# Editing a nanobody against a bacterial MmcQ-like protein

The target, an MmcQ-like protein: MDFEMLKKYLFDLPESKLEFPFGTDTMVFKVMGKMFALISWQAEPLRLSLKCDPDLSVHLREVHEAITPGYHMSKIHWNTVIIDGSLEDELITEMIDHSYQSVVDLLPKRLKKQLEKNILKAEKAKQEWKTNPPIEM

The starting binder, a 119-residue nanobody: EVQLVESGGGLVKPGGSLRLSCAASGFLIGINPMAWFRQAPGKEREFVSKINRAGNTKYADSVKGRFTISRDNAKNSLYLQMNSLRAEDTAVYYCARVDLGLLGSNPIWGQGTLVTVSS

A model of the two together, with the target as the first chain:
Amino acid sequence: MDFEMLKKYLFDLPESKLEFPFGTDTMVFKVMGKMFALISWQAEPLRLSLKCDPDLSVHLREVHEAITPGYHMSKIHWNTVIIDGSLEDELITEMIDHSYQSVVDLLPKRLKKQLEKNILKAEKAKQEWKTNPPIEM
Amino acid sequence: EVQLVESGGGLVKPGGSLRLSCAASGFLIGINPMAWFRQAPGKEREFVSKINRAGNTKYADSVKGRFTISRDNAKNSLYLQMNSLRAEDTAVYYCARVDLGLLGSNPIWGQGTLVTVSS
Repeated sequence: MDFEMLKKYLFDLPESKLEFPFGTDTMVFKVMGKMFALISWQAEPLRLSLKCDPDLSVHLREVHEAITPGYHMSKIHWNTVIIDGSLEDELITEMIDHSYQSVVDLLPKRLKKQLEKNILKAEKAKQEWKTNPPIEM
Repeated sequence: EVQLVESGGGLVKPGGSLRLSCAASGFLIGINPMAWFRQAPGKEREFVSKINRAGNTKYADSVKGRFTISRDNAKNSLYLQMNSLRAEDTAVYYCARVDLGLLGSNPIWGQGTLVTVSS
């Protein structure tokens, strides 16, 4: 997993927005105004901070040296993932998906419903395009 | 509010096929790890297959090459295509929303659908 792949994966999550609230060295990805991922993109190796269930966080840190307590974040709810090649890409993407969904689950009902509507509308539009492509001139 | 409803179970002869469906409400399956489990009478619930947001799939060794997990994000539905069914596939099949790698998670379960493979 390199920086461009990581950035693309985070951008492709529904309604993901990139911001720099802590300066240009830290990329912050938000959904409906709430942070779900932070990248120290100039760090070598890259560091990715993600929200995680507290019990799952403790277990992941015990098994993987590259998974450490959140830096400058709640150590109970956030992990920092060191992208040093020791972790499989699938684990990294599953941790990203877990963080995103954990944040979405805590959104107010109105925003959660709006997000779901937008996603389903986009999925339906993709299906209609595949089965009924625009007529070429 | 959060609900999973399985369907498509039934009686089938050995070598036959069935397609299980799981309709989700209250959350989106397309951005969650989803899985199928099964429980035979007198046995513990066991893993069958899973799919993550990226579309990567995993299967229990006992079903590899015979079962296929898939989803339709627009219908918010998960599927299990079961081919070359055997008597040992007889079980109640459960759809689940699972956490990362099934580690330390509190899965959300459906009610299950019965599959019986019998001559």

Numbering is sequential along each chain and follows no antibody scheme. All structures and outcomes were computed, not measured by experiment.

The site was mostly helical, mixing acidic and hydrophobic side chains. In the binder's CDR1, L28 lay against target E116, I119 and L120, while N32 hydrogen-bonded to target Q101. In CDR2, K50, R53 and K58 formed salt bridges with target E94, D97 and E90, respectively. In CDR3, R97 paired with target D105, D99 hydrogen-bonded to target H98, and L100 rested on a patch including target L56 and M95.

Each round began from the best design so far, called the parent sequence.

## Round 1: N52A, L100Y, L103F

The binder received N52A, L100Y and L103F, and the predicted outcome was a decline in binding. Binder L100 had packed against target L56, E94, M95 and H98, whereas the other edited residues only grazed the surface. The variant had no reliable pose and was dropped. Tyrosine may have fitted the leucine's space poorly, but that edit was not isolated.

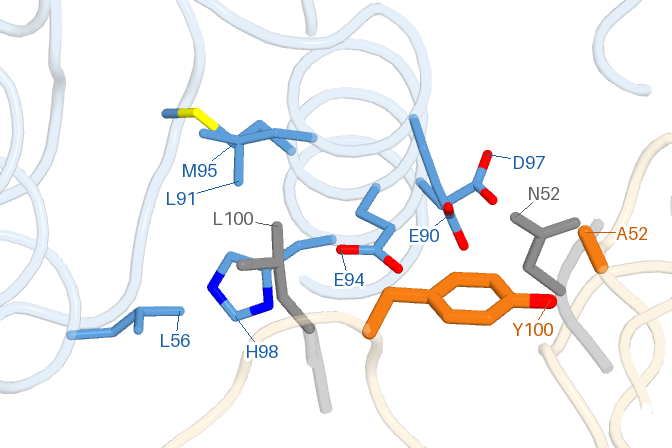
Binder edits L100Y and N52A, with old side chains gray, new ones orange, and target residues including L56, E94, M95 and H98 blue. Throughout, dashed lines are the polar contacts of just the one model drawn; the text follows the consensus of the predictions, so the two can differ.

## Round 2: I31V, R53K, L103I

The I31V, R53K, L103I variant showed poorer predicted binding and was set aside. Binder I31 had touched target P14 and Y100, while binder R53 engaged target Y9, L13 and D97. Valine shortens a hydrophobic side chain, and lysine keeps arginine's charge without its flat hydrogen-bonding group. Either could have mattered, but the new contacts were too uncertain to read.

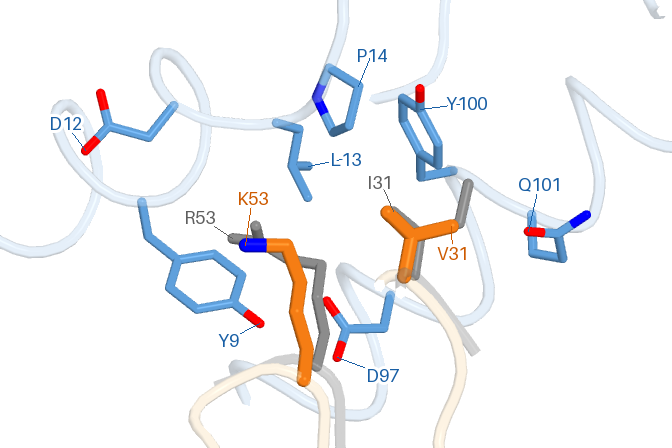
Binder edits R53K and I31V with target Y9, L13, P14, D97 and Y100.

## Round 3: F27Y, I31L, L100E

Following F27Y, I31L and L100E, the modelled complex showed impaired binding, so the parent sequence stayed. No dependable pose emerged. Binder F27 had been peripheral, but I31L reshaped a packing residue, and L100E put a negative charge where leucine had met target L56, M95 and the acidic E94. That mismatch was a plausible, unproven contributor.

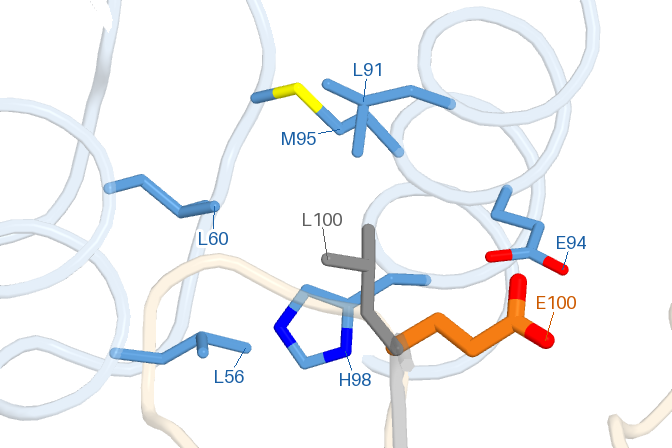
Binder edit L100E, laid onto the earlier design's pose, with target L56, E94, M95 and H98.

## Round 4: N32Y

If N32Y were made, the prediction indicated, binding would be greatly improved. In CDR1, asparagine had engaged only target Q101. Tyrosine packed against target Q101 and D105 and hydrogen-bonded to the latter, while the backbone of binder I31 gained a hydrogen bond to target Q101. The ring's breadth and the hydroxyl's reach probably outweighed the packing lost at target P14 and Y9. N32Y was carried forward.

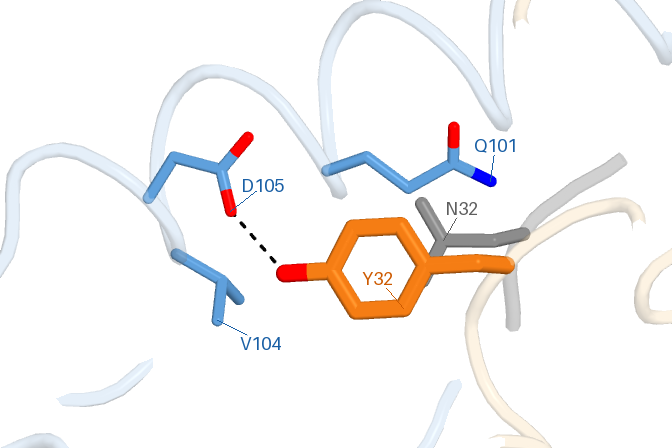
Binder edit N32Y with target Q101, V104 and D105.

## Round 5: I31F, P33S, R53F

With I31F, P33S and R53F, the binder was predicted to be far looser than the parent sequence, which was kept. The variant could not be placed with confidence. Phenylalanine cannot reproduce binder R53's salt bridge to target D97 or hydrogen bond to target Y9, and a ring at binder position 31 may have crowded target Y100. Their separate effects were unknown.

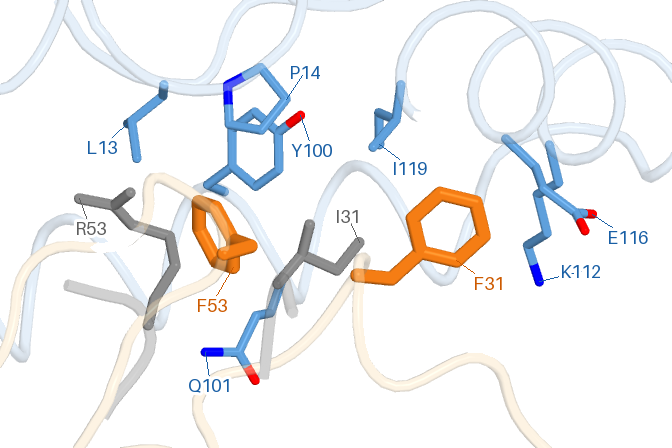
Binder edits R53F and I31F with target L13, P14, Y100 and Q101.

## Round 6: Y32N, P33L, L102Y

The edits Y32N, P33L and L102Y were made, and computed binding declined. Binder Y102 gained packing on target L56 and H59, hydrogen-bonding to the latter, while binder L33 merely brushed target E94. However, binder position 32 lost its hold on target Q101 and D105, and binder I31 lost its contacts too. Reversing N32Y probably cost more than the new contacts repaid. None of these edits was kept.

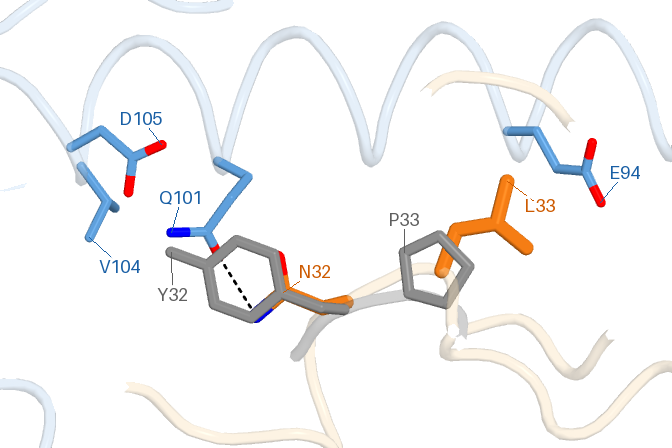
Binder edits Y32N and P33L with target E94, Q101, V104 and D105.

## Round 7: L28I

The L28I variant showed essentially unchanged predicted binding and was not adopted. Isoleucine met the same target residues as leucine, E116, I119 and L120, suggesting that either branched hydrophobic side chain suited this helical surface. Added packing elsewhere, on target V104 and E123, brought no clear benefit.

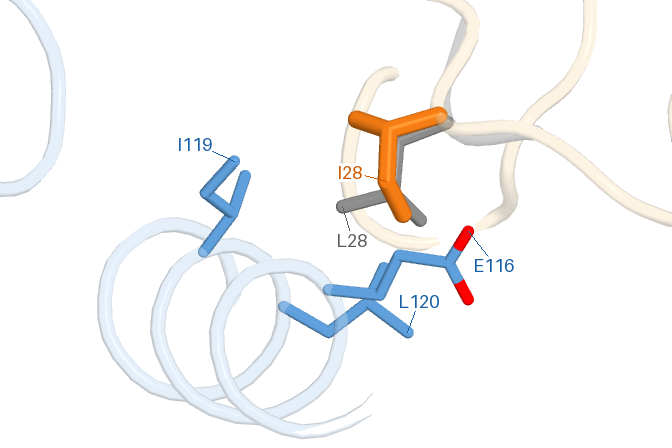
Binder edit L28I with target E116, I119 and L120.

## Round 8: I29V, G30S, N106R

Following I29V, G30S and N106R, the complex showed improved predicted binding, and all three entered the parent sequence. None of the old residues had held a steady target contact. Binder S30 now hydrogen-bonded to target E123, while binder V29 and R106 remained unengaged. Serine's hydroxyl suits a carboxylate partner, but the gain could be assigned only to the group.

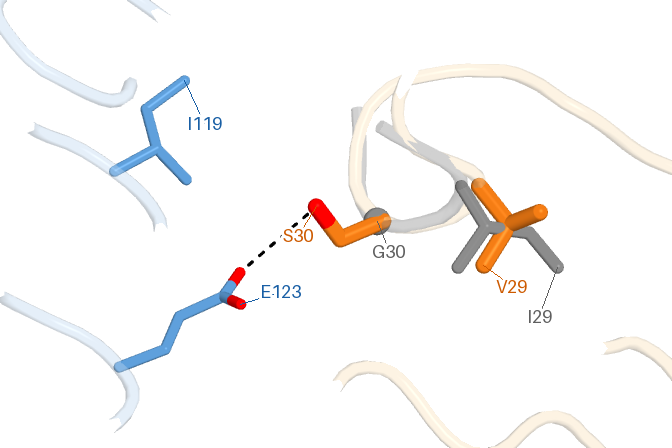
Binder edits G30S and I29V with target I119 and E123.

## Round 9: P33Y

If P33Y were made, binding would be expected to suffer, so proline stayed. Binder P33 had only skimmed target Q101, whereas tyrosine packed on target E94 and D97 and hydrogen-bonded to the latter. These added contacts did not explain the decline. Fitting a bulky ring beside acidic groups may have carried a hidden cost.

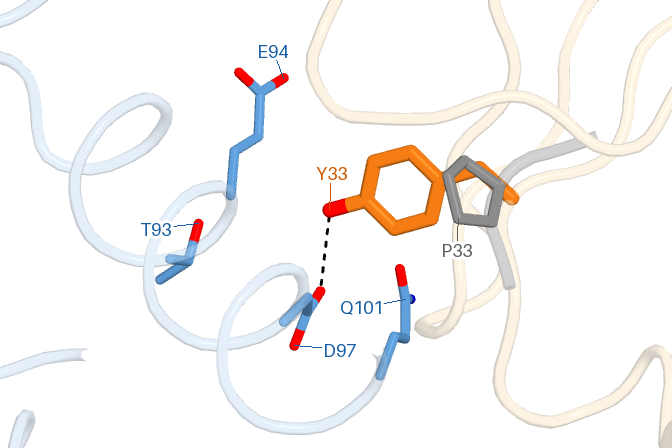
Binder edit P33Y with target T93, E94, D97 and Q101.

## Round 10: I31T, A54H, S105Y

With I31T, A54H and S105Y, the binder was computed to be much looser than the parent sequence and was discarded. Threonine made binder position 31 smaller and more polar beside target Y100. The other edits put rings where small residues had lightly touched target D97, D53 and L56. Without a trustworthy pose, lost packing and crowding both remained possible.

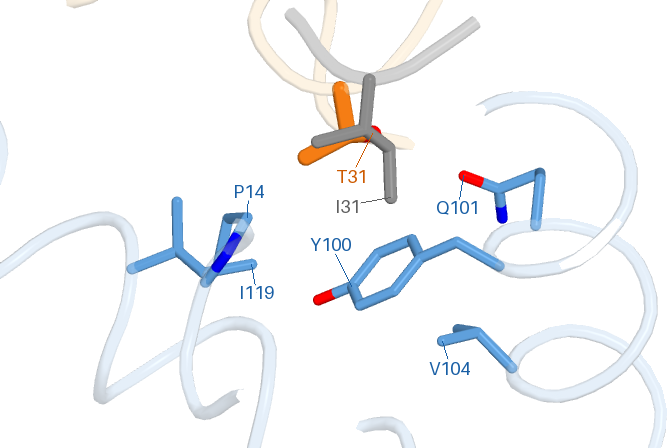
Binder edit I31T with target P14, Y100, Q101, V104 and I119.

## Round 11: P33K, L103G, S105A

The binder received P33K, L103G and S105A, and predicted binding fell. Binder K33 formed a salt bridge with target E94, but binder G103 and A105 made no lasting contact, and binder S30 lost its hydrogen bond to target E123. The new charge pair was apparently insufficient, and the parent sequence stood.

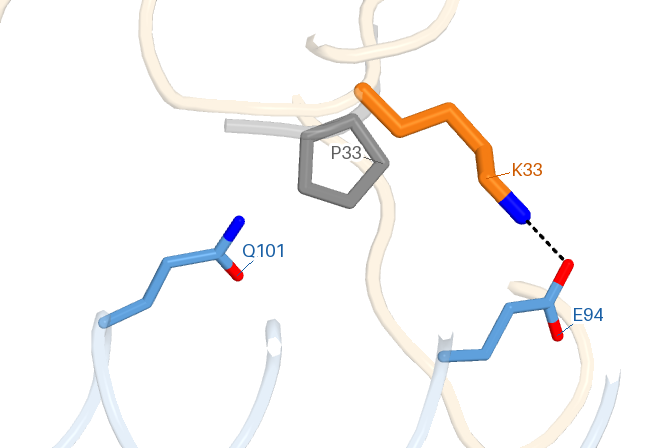
Binder edit P33K with target E94 and Q101.

## Round 12: L28P, R53K, G104A

The L28P, R53K, G104A variant showed far poorer predicted binding and was rejected. Its pose was unresolved. Proline removed the leucine lying on target I119 and L120 and may have distorted CDR1, while lysine again replaced the arginine facing target Y9 and D97. G104A could also have restricted CDR3, so no single cause was established.

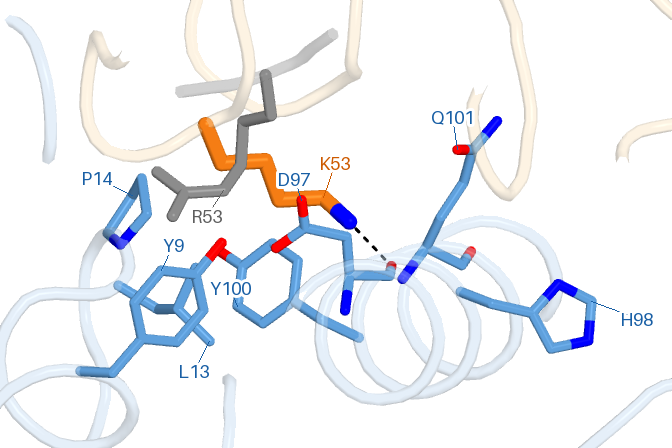
Binder edit R53K with target Y9, L13, P14 and D97.

## Round 13: P33Q, A54V, P107D

Following P33Q, A54V and P107D, modelled binding improved, and all three were kept. Binder Q33 only grazed target Q101, and binder V54 and D107 had no steady partners. The gains lay elsewhere: binder R106 packed and formed a salt bridge with target D53, and binder D99 packed on target H98. Replacing the prolines may have let the loops settle differently, although no edit was tested alone.

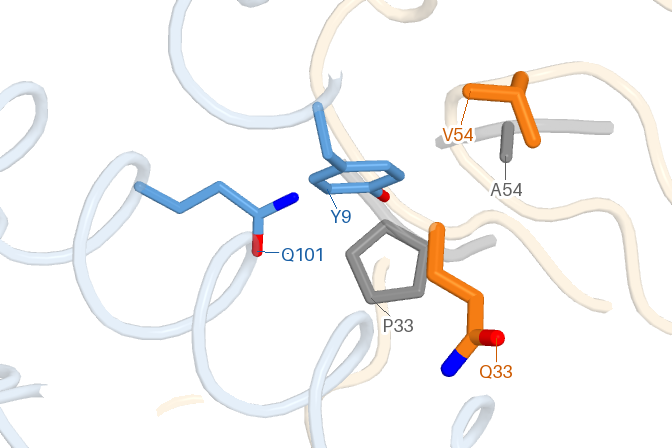
Binder edits P33Q and A54V with target Y9 and Q101.

## Round 14: L103G

If L103G were made, predicted binding would be about the same, so the parent sequence was retained. Binder L103 had by now come to rest on target D55 and L56, and glycine gave up that packing. Those contacts probably contributed little, or added flexibility offset their loss.

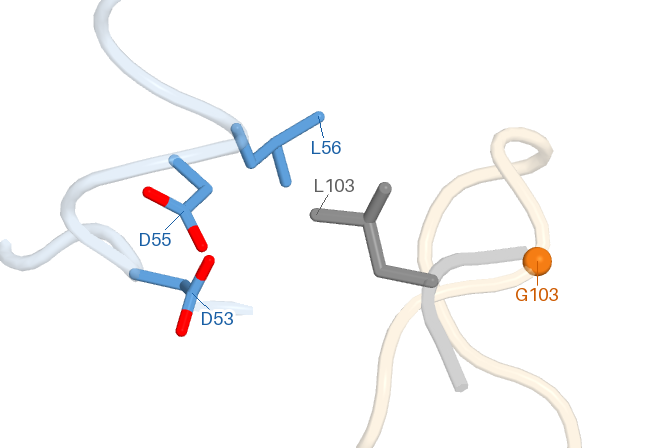
Binder edit L103G with target D53, D55 and L56.

## Round 15: G101A

With G101A, the binder was predicted to be on par with the parent sequence, and glycine stayed. The new methyl group in CDR3 just reached target L56, while binder R106 lost its salt bridge to target D53. This suggested that the bridge alone did not account for the gain in round 13.

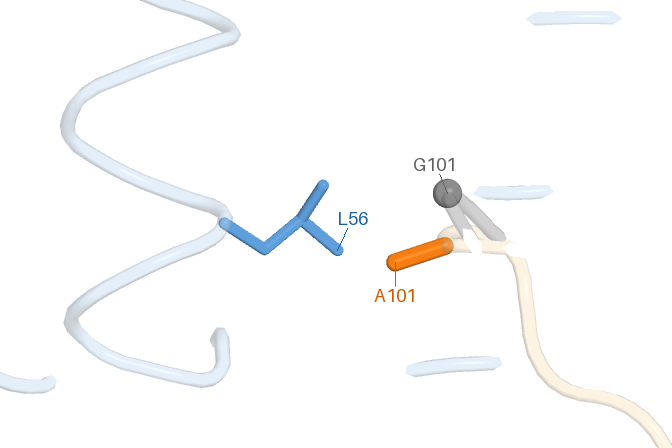
Binder edit G101A with target L56.

## Round 16: L28N, Y32H, D99S

The edits L28N, Y32H and D99S were made, and the predicted outcome was a large decline. Binder N28 touched only target I119, binder H32 held target Q101 but not D105, and binder S99 kept the hydrogen bond to target H98 without the packing. Salt bridges to target E90 and D105 also disappeared. The losses seemed spread across the interface, and the edits were dropped.

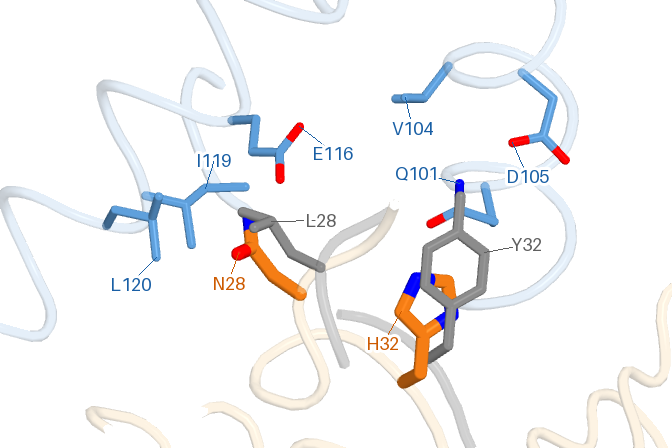
Binder edits L28N and Y32H with target Q101, D105, E116, I119 and L120.

## The best design and what the target wants

The best design came from round 13 and carried I29V, G30S, N32Y, P33Q, A54V, N106R and P107D. It had a confidently modelled interface and far better predicted binding than the start.

Its sequence: EVQLVESGGGLVKPGGSLRLSCAASGFLVSIYQMAWFRQAPGKEREFVSKINRVGNTKYADSVKGRFTISRDNAKNSLYLQMNSLRAEDTAVYYCARVDLGLLGSRDIWGQGTLVTVSS

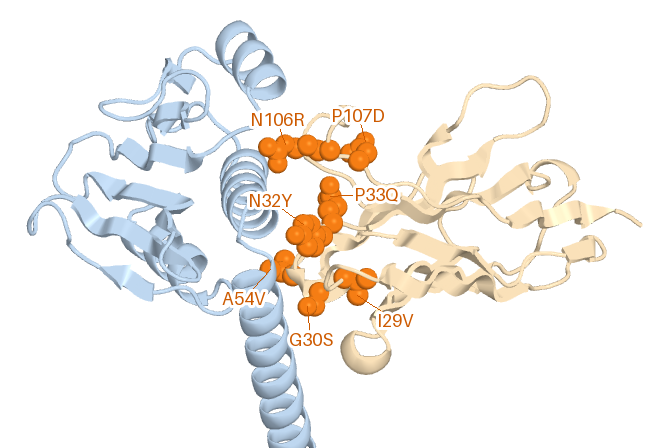
The whole final complex, with the target pale blue, the binder pale orange, and side chains that differ from the start as orange spheres.

The predictions most clearly favored tyrosine at binder position 32, spanning target Q101 and D105. They also favored keeping aliphatic side chains on the binder: leucine or isoleucine at 28 against target I119 and L120, isoleucine at 31 against target Y100, and leucine at 100 against target L56, L91 and M95.

Around these, the favored design answered target acids with positive charges, pairing binder R53, K58, R97 and R106 with target D97, E90, D105 and D53, respectively. Binder S30 and D99 added hydrogen bonds to target E123 and H98. Except at binder positions 28 and 32, these preferences rested on grouped edits or modelled contacts alone.

The predictions argued against tyrosine at binder position 33 and against combinations replacing binder I31, Y32, R53 or L100, or putting proline or asparagine at 28. Binder positions 101 and 103 tolerated the single edits tried. Extra contacts alone were a poor guide, since several variants gained them and still lost predicted affinity.